# Design review: a minibinder for ribosomal protein eL30

The target is large ribosomal subunit protein eL30 from Methanosarcinales.

Target sequence: MEIDLNKALRKTIRSGKVLIGSNTCLDVVKNNNDLTVVLAANCPAHIRSQIHDSGVPIIEYKGMSVDLGTACGKPFTIATMAIIDPGDSNIMKIFDPEEKEETKEDELLSEEVPGELEG

Starting binder sequence: GLSPKEMTKIANKVAKEVLKDEGVDDLEAKVKVARVDDKDANDDDFFDNSKNVAPKPNAIKIAKKIHKKIYKELGLTKKDPLIIFIGIFVKEKN

Here is the predicted structure of the unmutated complex.
């Protein structure tokens, strides 16, 4: 089962608790390991490196910071954000091994085997 | 080529023009252009977990329009290793 990350982010914002901002996220990961960080594709390199070194779970958002901001329903760009409480969202299912394994295997069989070689 | 400081000056001018064209006198924009490898680049000043960000769907659309127009004005593509920080805020009314 595939998770709709944009909808999950919106629900996390509405029903849970997040912190937005690169320095804020760097500070909070020093004191807490029970959180998840979302990184935009163009997150500054020094921020990205430090978040990865912290060892917290990371969601790599495929869009740019403007796209992440839009997905969260915010009138500003977001390079880095921390999910403190996912609330009622299913966002944490992105880390589910069974759903990732099933989706990954089915996707590969559908895309690689049928001859989708354009591109 | 242009420095990030020079690009930021142009980007803020573009943002003001977009807001004027949209007819939204109660909003303001804050913009900064930085390189992805800039060790001083961060987004902390472009939102505030407690501040008066503009929550309207119009503001989201305006931020996207500003971003697109900045790329056009500066001749940028996704290949450029840049990040543009944009925030749209409600002006304080007295």
């Amino acid at each position: 089962m595939e998770i709709d990350l944009n909808k999950a982010l919106r629900k996390t914002i509405r029903s849970g608790k997040v912190l937005i901002g690169s320095n804020t996220c760097l500070d909070v990961v020093k004191n807490n390991n029970d959180l998840t960080v979302v990184l935009a594709a163009n997150c500054p390199a020094h921020i990205r490196s430090q978040i990865h070194d912290s060892g917290v779970p990371i969601i790599e958002y495929k869009g740019m910071s403007v796209d992440l901001g839009t997905a969260c329903g915010k009138p500003f760009t977001i390079a880095t954000m921390a999910i403190i409480d996912p609330g009622d969202s299913n966002i944490m299912k992105i880390f589910d091994p069974e759903e990732k394994e099933e989706t990954k295997e089915d996707e590969l069989l559908s895309e690689e085997v049928p001859g989708e070689l354009e591109g | 080529g242009l420095s990030p400081k020079e690009m930021t000056k142009i980007a803020n001018k573009v943002a003001k023009e977009v807001l004027k064209d949209e007819g939204v006198d109660d909003l303001e924009a804050k913009v900064k252009v930085a390189r992805v490898d800039d060790k001083d680049a961060n987004d902390d000043d472009f939102f505030d977990n407690s501040k008066n960000v503009a929550p309207k769907p119009n503001a989201i659309k305006i931020a996207k329009k500003i971003h697109k127009k900045i790329y056009k004005e500066l001749g940028l593509t996704k290949k450029d290793p840049l990040i543009i920080f944009i925030g749209i805020f409600v002006k304080e009314k007295n």

All structures and outcomes here are computed rather than measured, with each effect inferred by comparing predicted interfaces.

## 1. p.Phe47Trp, p.Ile86Val and p.Ile88Val

Together, p.Phe47Trp, p.Ile86Val and p.Ile88Val greatly weaken predicted binding, so the starting design remains the incumbent. There, binder Phe47 rests against target Ile20, Gly21 and Phe76, while binder strand residues Ile86 and Ile88 pack and pair backbones with target Thr77 and Pro75, respectively. The variant cannot be placed reliably. A bulkier ring or thinner strand packing could be responsible, but no swap is isolated.

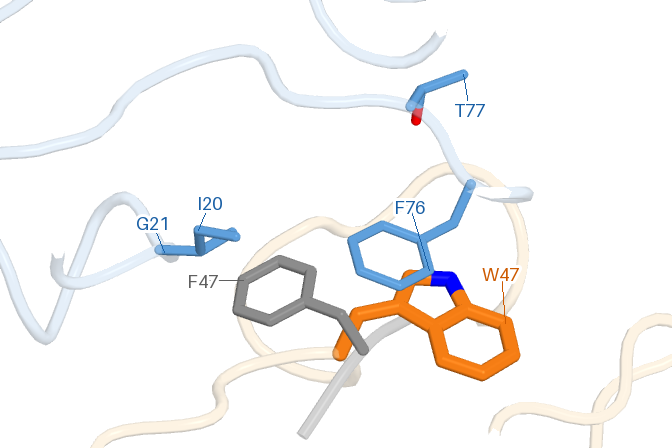
Binder p.Phe47Trp with target Ile20, Gly21, Phe76 and Thr77, showing the old side chain in gray, the new in orange and target residues in blue. Dashes in these pictures mark polar contacts in a single prediction; a bond that most other predictions lack is treated as absent in the text.

## 2. p.His67Glu

Predicted affinity for the p.His67Glu variant goes down, and the swap is dropped. This position in the binder's second helix touches target Val66 with either side chain, so the contacts alone do not explain the loss. A carboxylate is plausibly a poorer neighbour than a histidine ring for the nonpolar valine.

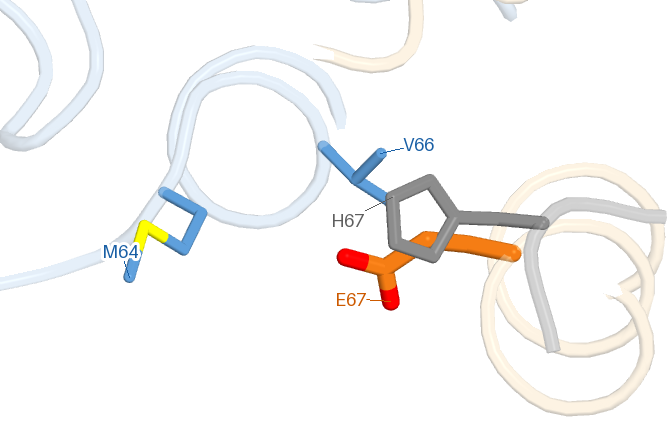
Binder p.His67Glu beside target Met64 and Val66.

## 3. p.Asp43Ser, p.Asp44Pro and p.Ile60Ala

Set against the incumbent, the variant with p.Asp43Ser, p.Asp44Pro and p.Ile60Ala has inferior predicted binding. In the binder loop, Ser43 keeps hydrogen bonding to target Ser22 and adds Asn23, but loses the Ala79 backbone. Binder Pro44 gives up the aspartate's bonds to the target's Ser22 and Asn23 backbone. On the binder helix, Ala60 still meets target Gly73 and Lys74 but no longer reaches Thr70 or Pro75. Any of these losses may matter, and none of the swaps is kept.

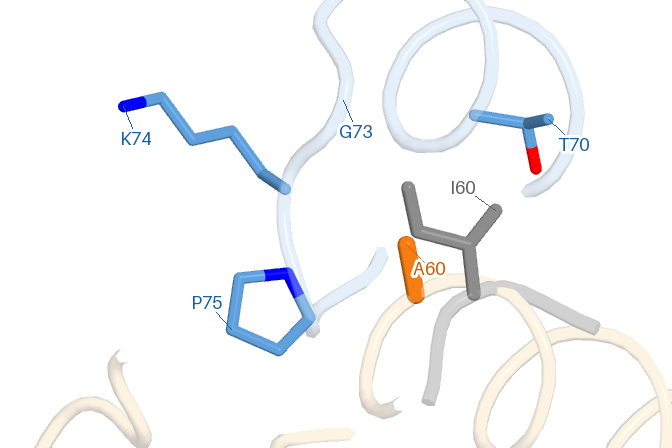
Binder p.Ile60Ala with target Thr70, Gly73, Lys74 and Pro75.

## 4. p.Lys39Tyr

The p.Lys39Tyr swap is predicted to make the binder bind worse, and it is discarded. Tyrosine retains this loop position's backbone hydrogen bond to target His46, bonds to Ser22, and lies against Ser22, Pro44, His46 and Ile47. However, binder Val36 loses its backbone pairing with target Ala45, and binder Ala41 leaves target Pro44 and His46. Fitting the ring seems to displace contacts worth more than those it adds.

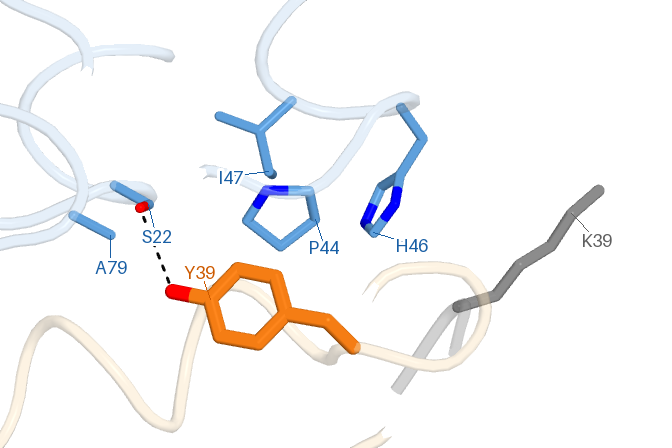
Binder p.Lys39Tyr with target Ser22, Pro44, His46, Ile47 and Ala79, the old binder overlaid on the new pose.

## 5. p.Val36Pro and p.His67Tyr

With p.Val36Pro and p.His67Tyr in place, the target is predicted to be engaged less well than by the incumbent, which stays. Binder Val36 had touched target Asn42, Pro44 and Ala45 and paired backbones with Ala45. Proline, which lacks an amide hydrogen, trades these for a backbone bond to target His46, while binder Lys39 and Ala41 lose theirs. Binder Tyr67 keeps target Val66 and adds Thr77 packing and a hydrogen bond to Asn42. The loop disturbance may outweigh those gains.

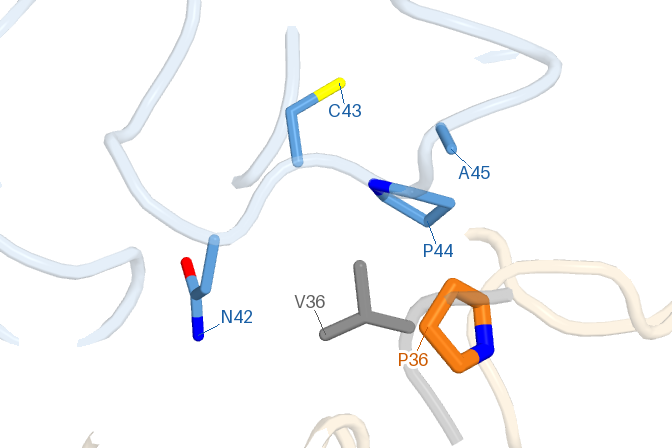
Binder p.Val36Pro near target Asn42, Cys43, Pro44 and Ala45.

## 6. p.Asp43Glu

The p.Asp43Glu swap strengthens predicted binding and gives a new incumbent. Like the aspartate, binder Glu43 touches target Gly21 and hydrogen bonds to Ser22 and the Ala79 backbone. It also packs against target Ala79 and reaches the Thr80 backbone. Binder Asp44 gains a bond to the target's Thr24 backbone, although binder Phe47 leaves target Ile20 and Gly21. The extra methylene probably seats the carboxylate better among backbone amides, which are natural donors to an acid.

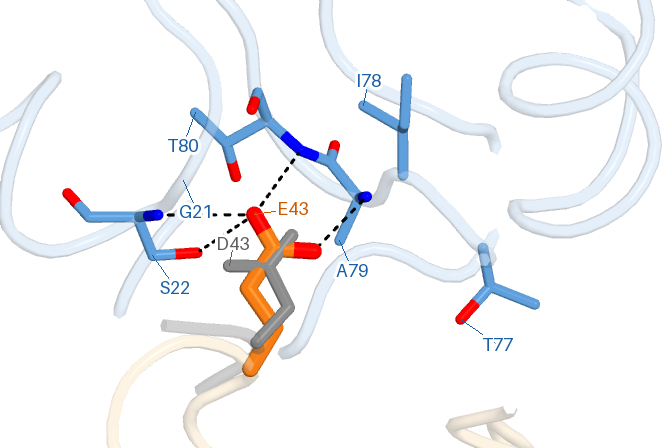
Binder p.Asp43Glu with target Gly21, Ser22 and Thr77 through Thr80.

## 7. p.Val36Pro and p.Asp44Asn

Predicted affinity for the variant with p.Val36Pro and p.Asp44Asn falls sharply, and both swaps are dropped. No dependable pose emerges. In the incumbent, binder Val36 pairs with the target's Ala45 backbone, and binder Asp44 bonds to the backbone of target Ser22, Asn23 and Thr24. These begin a helix, where exposed amides favor a negative charge. Neutralizing the acid could be costly, as could the proline.

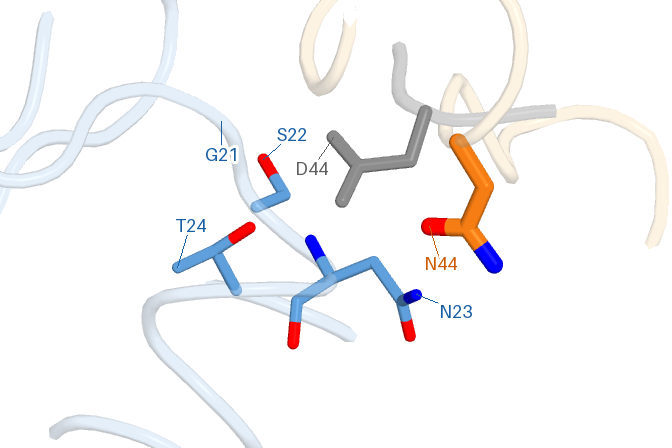
Binder p.Asp44Asn beside target Gly21, Ser22, Asn23 and Thr24.

## 8. p.Ala41Asn and p.Glu43Asp

Compared with the incumbent, the variant with p.Ala41Asn and p.Glu43Asp shows inferior modelled binding and is set aside. Binder Asn41 still touches target Pro44 but loses the backbone bond to His46. Returning binder position 43 to aspartate forfeits the bond to target Thr80. That fits the earlier advantage of glutamate's reach, though the asparagine may share the cost.

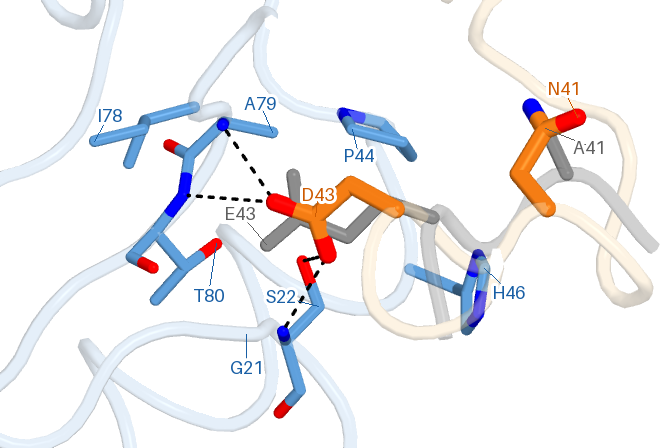
Binder p.Glu43Asp and p.Ala41Asn with target Gly21, Ser22, Pro44, His46 and Ile78 through Thr80.

## 9. p.Ala41Asn and p.His67Trp

Combining p.Ala41Asn and p.His67Trp is expected to make the binder bind far worse, so the incumbent stands. Binder Asn41 has no lasting contact with the target, and binder Trp67 leaves target Val66 to merely graze Asn42 and Met64. A salt bridge appears between binder Lys64 and target Asp67, but binder Val36, Lys39 and Glu43 all shed contacts. The larger side chains may shift how the binder sits.

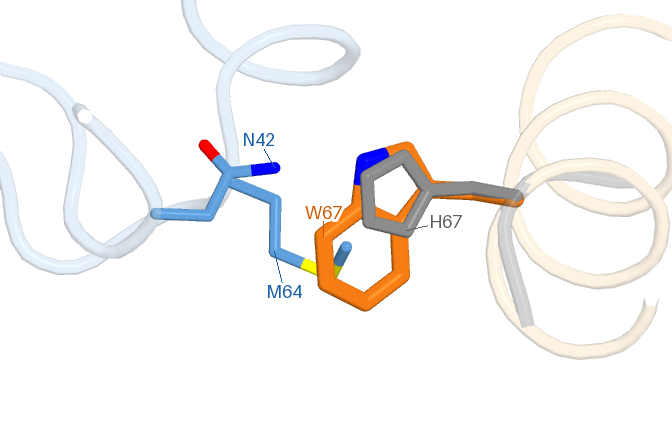
Binder p.His67Trp with target Asn42 and Met64, the old binder overlaid on the new pose.

## 10. p.Ala41Leu

With p.Ala41Leu in place, predicted engagement is far poorer than the incumbent's, and alanine stays. Binder Ala41 sits against target Pro44 while its backbone bonds to His46. The leucine variant has no trustworthy placement to inspect. Because this swap stands alone, it suggests that the site has little room, consistent with both asparagine variants.

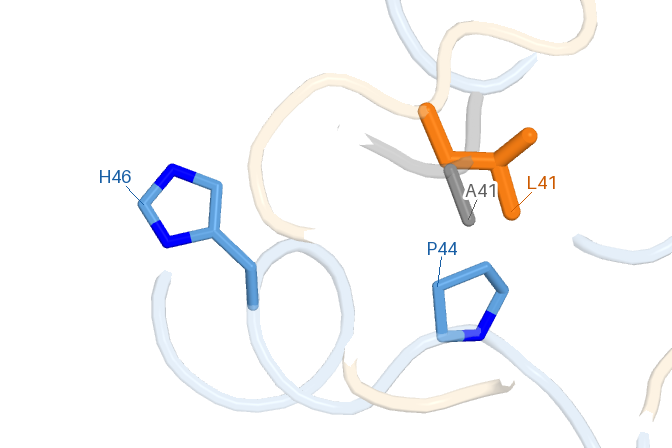
Binder p.Ala41Leu next to target Pro44 and His46.

## 11. p.Lys39Trp, p.Ala41Met and p.Asp44Ser

Together, p.Lys39Trp, p.Ala41Met and p.Asp44Ser severely weaken computed binding, and none carries forward. The pose is too uncertain to assign new contacts. The swaps enlarge binder residues whose backbones bond to target His46 and remove the acid capping the target helix at Ser22 through Thr24. Crowding and lost capping are both plausible causes.

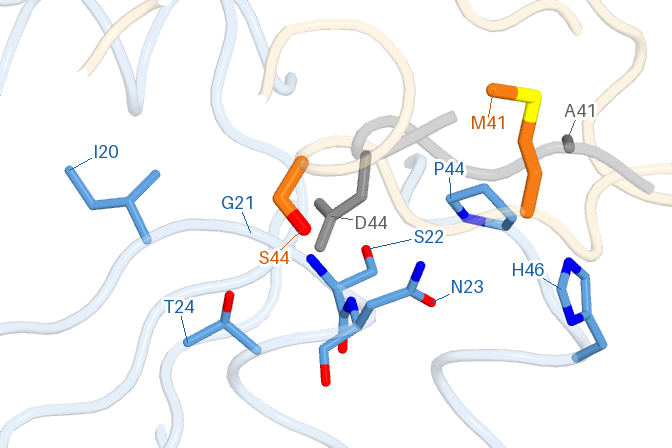
Binder p.Asp44Ser and p.Ala41Met with target Ile20 through Thr24, Pro44 and His46, the variant overlaid on the earlier design's pose.

## 12. p.Val36Thr, p.Pro55Glu and p.Phe89Leu

Predicted affinity for the variant with p.Val36Thr, p.Pro55Glu and p.Phe89Leu goes up, and it becomes the incumbent. Binder Thr36, branched like valine, preserves packing with target Asn42 and backbone pairing with Ala45, but loses Pro44. Binder positions 55, in a loop, and 89, in the second strand, make no consistent target contact before or after. The contacts do not explain the gain, and no single swap can be credited.

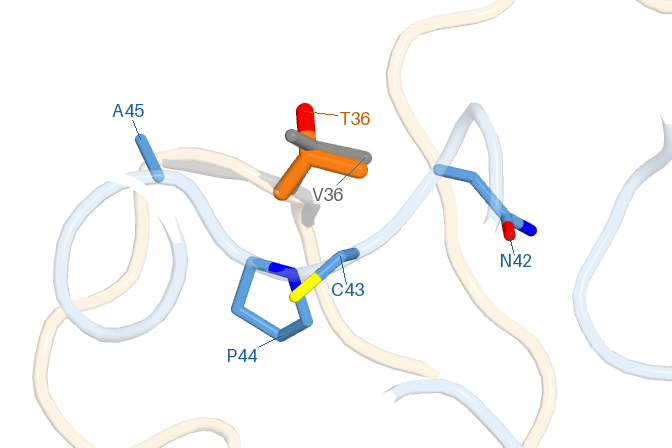
Binder p.Val36Thr near target Asn42, Cys43, Pro44 and Ala45.

## 13. p.Leu82His

Set against the incumbent, the p.Leu82His variant has greatly inferior predicted binding and is discarded. This binder strand position loses its backbone hydrogen bond to target Asn42, and neighbouring binder Ile83 leaves target Ser65. A backbone bond gained between binder Asp38 and target His46 does not compensate. Since leucine meets the target through its backbone, its side chain may help hold the strand in position.

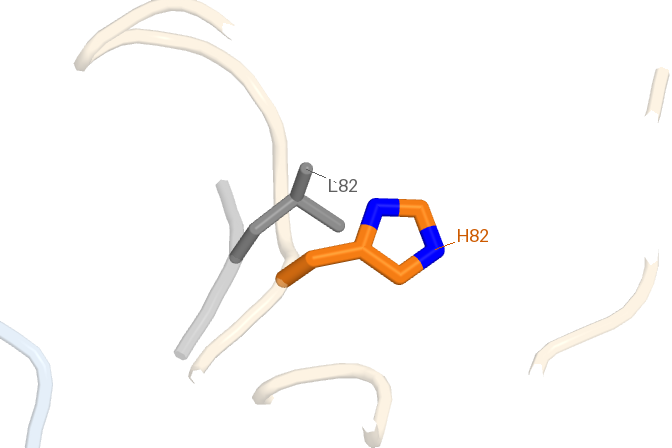
Binder p.Leu82His, with no target residue near enough to draw.

## 14. p.Ala63Met and p.Asn94Gln

The p.Ala63Met and p.Asn94Gln swaps are predicted to make the binder bind better, and both are kept. On the second helix, binder Ala63 only brushes target Val66 and Pro75, whereas Met63 packs against both and extends to Phe76 and Thr77. Its flexible, nonpolar chain appears to fill spare space over this largely hydrophobic patch. The binder's terminal residue 94 has no stable contact in either form, so methionine is the likelier contributor, though it is not tested alone.

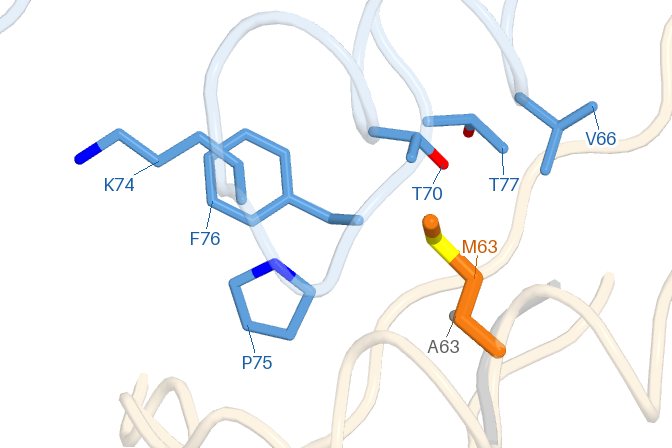
Binder p.Ala63Met with target Val66, Thr70 and Lys74 through Thr77.

## 15. p.Asn42Tyr, p.Phe47Val and p.Leu82Val

With p.Asn42Tyr, p.Phe47Val and p.Leu82Val in place, modelled engagement is worse, and the incumbent is retained. Binder Tyr42 exchanges a hydrogen bond to target Asn23 for one to His46 and lies against Ser22, Asn23 and Ile47. Binder Val47 meets target Ile20 and Phe76, where phenylalanine had only skimmed Phe76 and Thr77. However, binder Val82 loses the backbone bond to target Asn42, and binder Ile83 again leaves target Ser65. The resemblance to p.Leu82His points toward position 82 without isolating it.

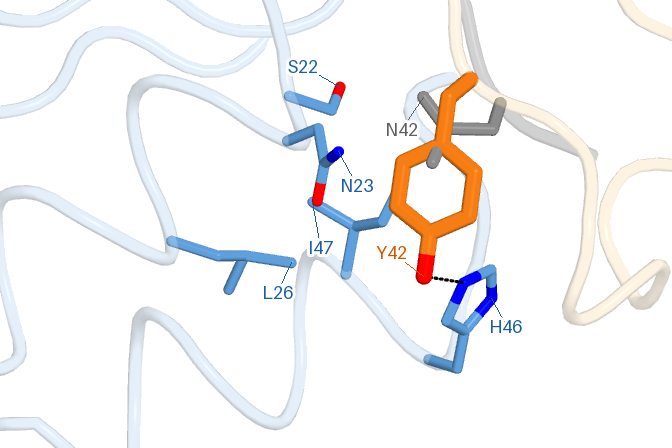
Binder p.Asn42Tyr among target Ser22, Asn23, Leu26, His46 and Ile47.

## 16. p.Asn42Thr, p.Asp44Thr and p.Ile86Asn

Together, p.Asn42Thr, p.Asp44Thr and p.Ile86Asn weaken predicted binding and are not adopted. Binder Thr42 loses the hydrogen bond to target Asn23, and binder Thr44 no longer caps the target helix. Binder Asn86 keeps its backbone bonds to target Thr77 but loses isoleucine's packing there. Each swap removes an interaction, so the cost may be shared.

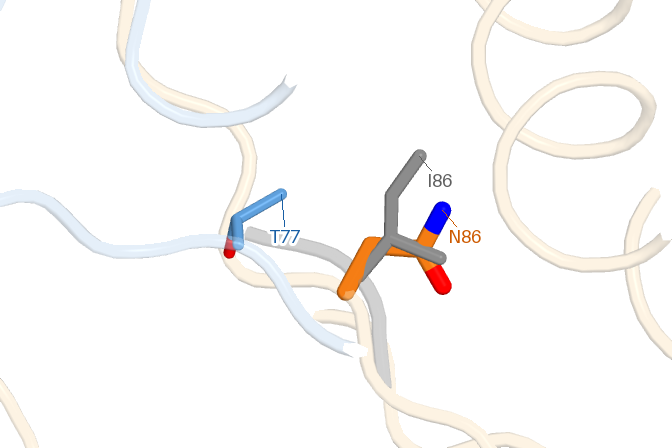
Binder p.Ile86Asn beside target Thr77.

## The resulting design and the target's preferences

The best design is variant 14, whose predicted interface is confident and whose predicted binding is far better than the starting design's. It carries p.Val36Thr, p.Asp43Glu, p.Pro55Glu, p.Ala63Met, p.Phe89Leu and p.Asn94Gln.

Final binder sequence: GLSPKEMTKIANKVAKEVLKDEGVDDLEAKVKVARTDDKDANEDDFFDNSKNVAEKPNAIKIMKKIHKKIYKELGLTKKDPLIIFIGILVKEKQ

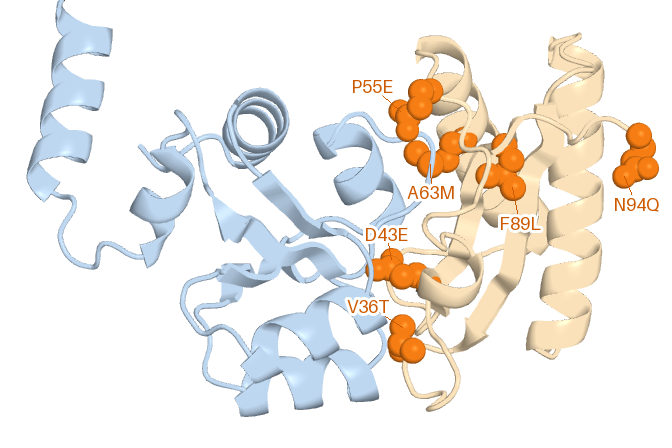
The whole final complex, with the target pale blue, the binder pale orange and side chains that differ from the start as orange spheres.

The predictions favor an acidic binder loop facing the target's backbone. Glutamate at binder position 43 reaches target Ser22, Ala79 and Thr80, and is the only gain traced to a lone swap. Aspartate at binder position 44 caps the target helix beginning at Ser22. Nearby, the binder does best with a small alanine at 41, and with threonine or valine at 36 pairing backbones with target Ala45.

They also favor nonpolar packing around target Val66, Thr70 and Pro75 through Thr77. The binder's Ile60 and Met63 supply it from the helix, alongside His67, while its Ile86 and Ile88 combine packing with backbone pairing. Binder Leu82 and Ile83 hold the strand against target Asn42.

Lone swaps argue against tyrosine at binder position 39, leucine at 41, glutamate at 67 and histidine at 82. Combined swaps caution, less firmly, against proline at 36, larger rings at 67, and replacing Asp44 or the isoleucines at 60, 86 and 88. Added bulk is favored where it appears to fill open space, and disfavored where existing backbone hydrogen bonds are lost in exchange.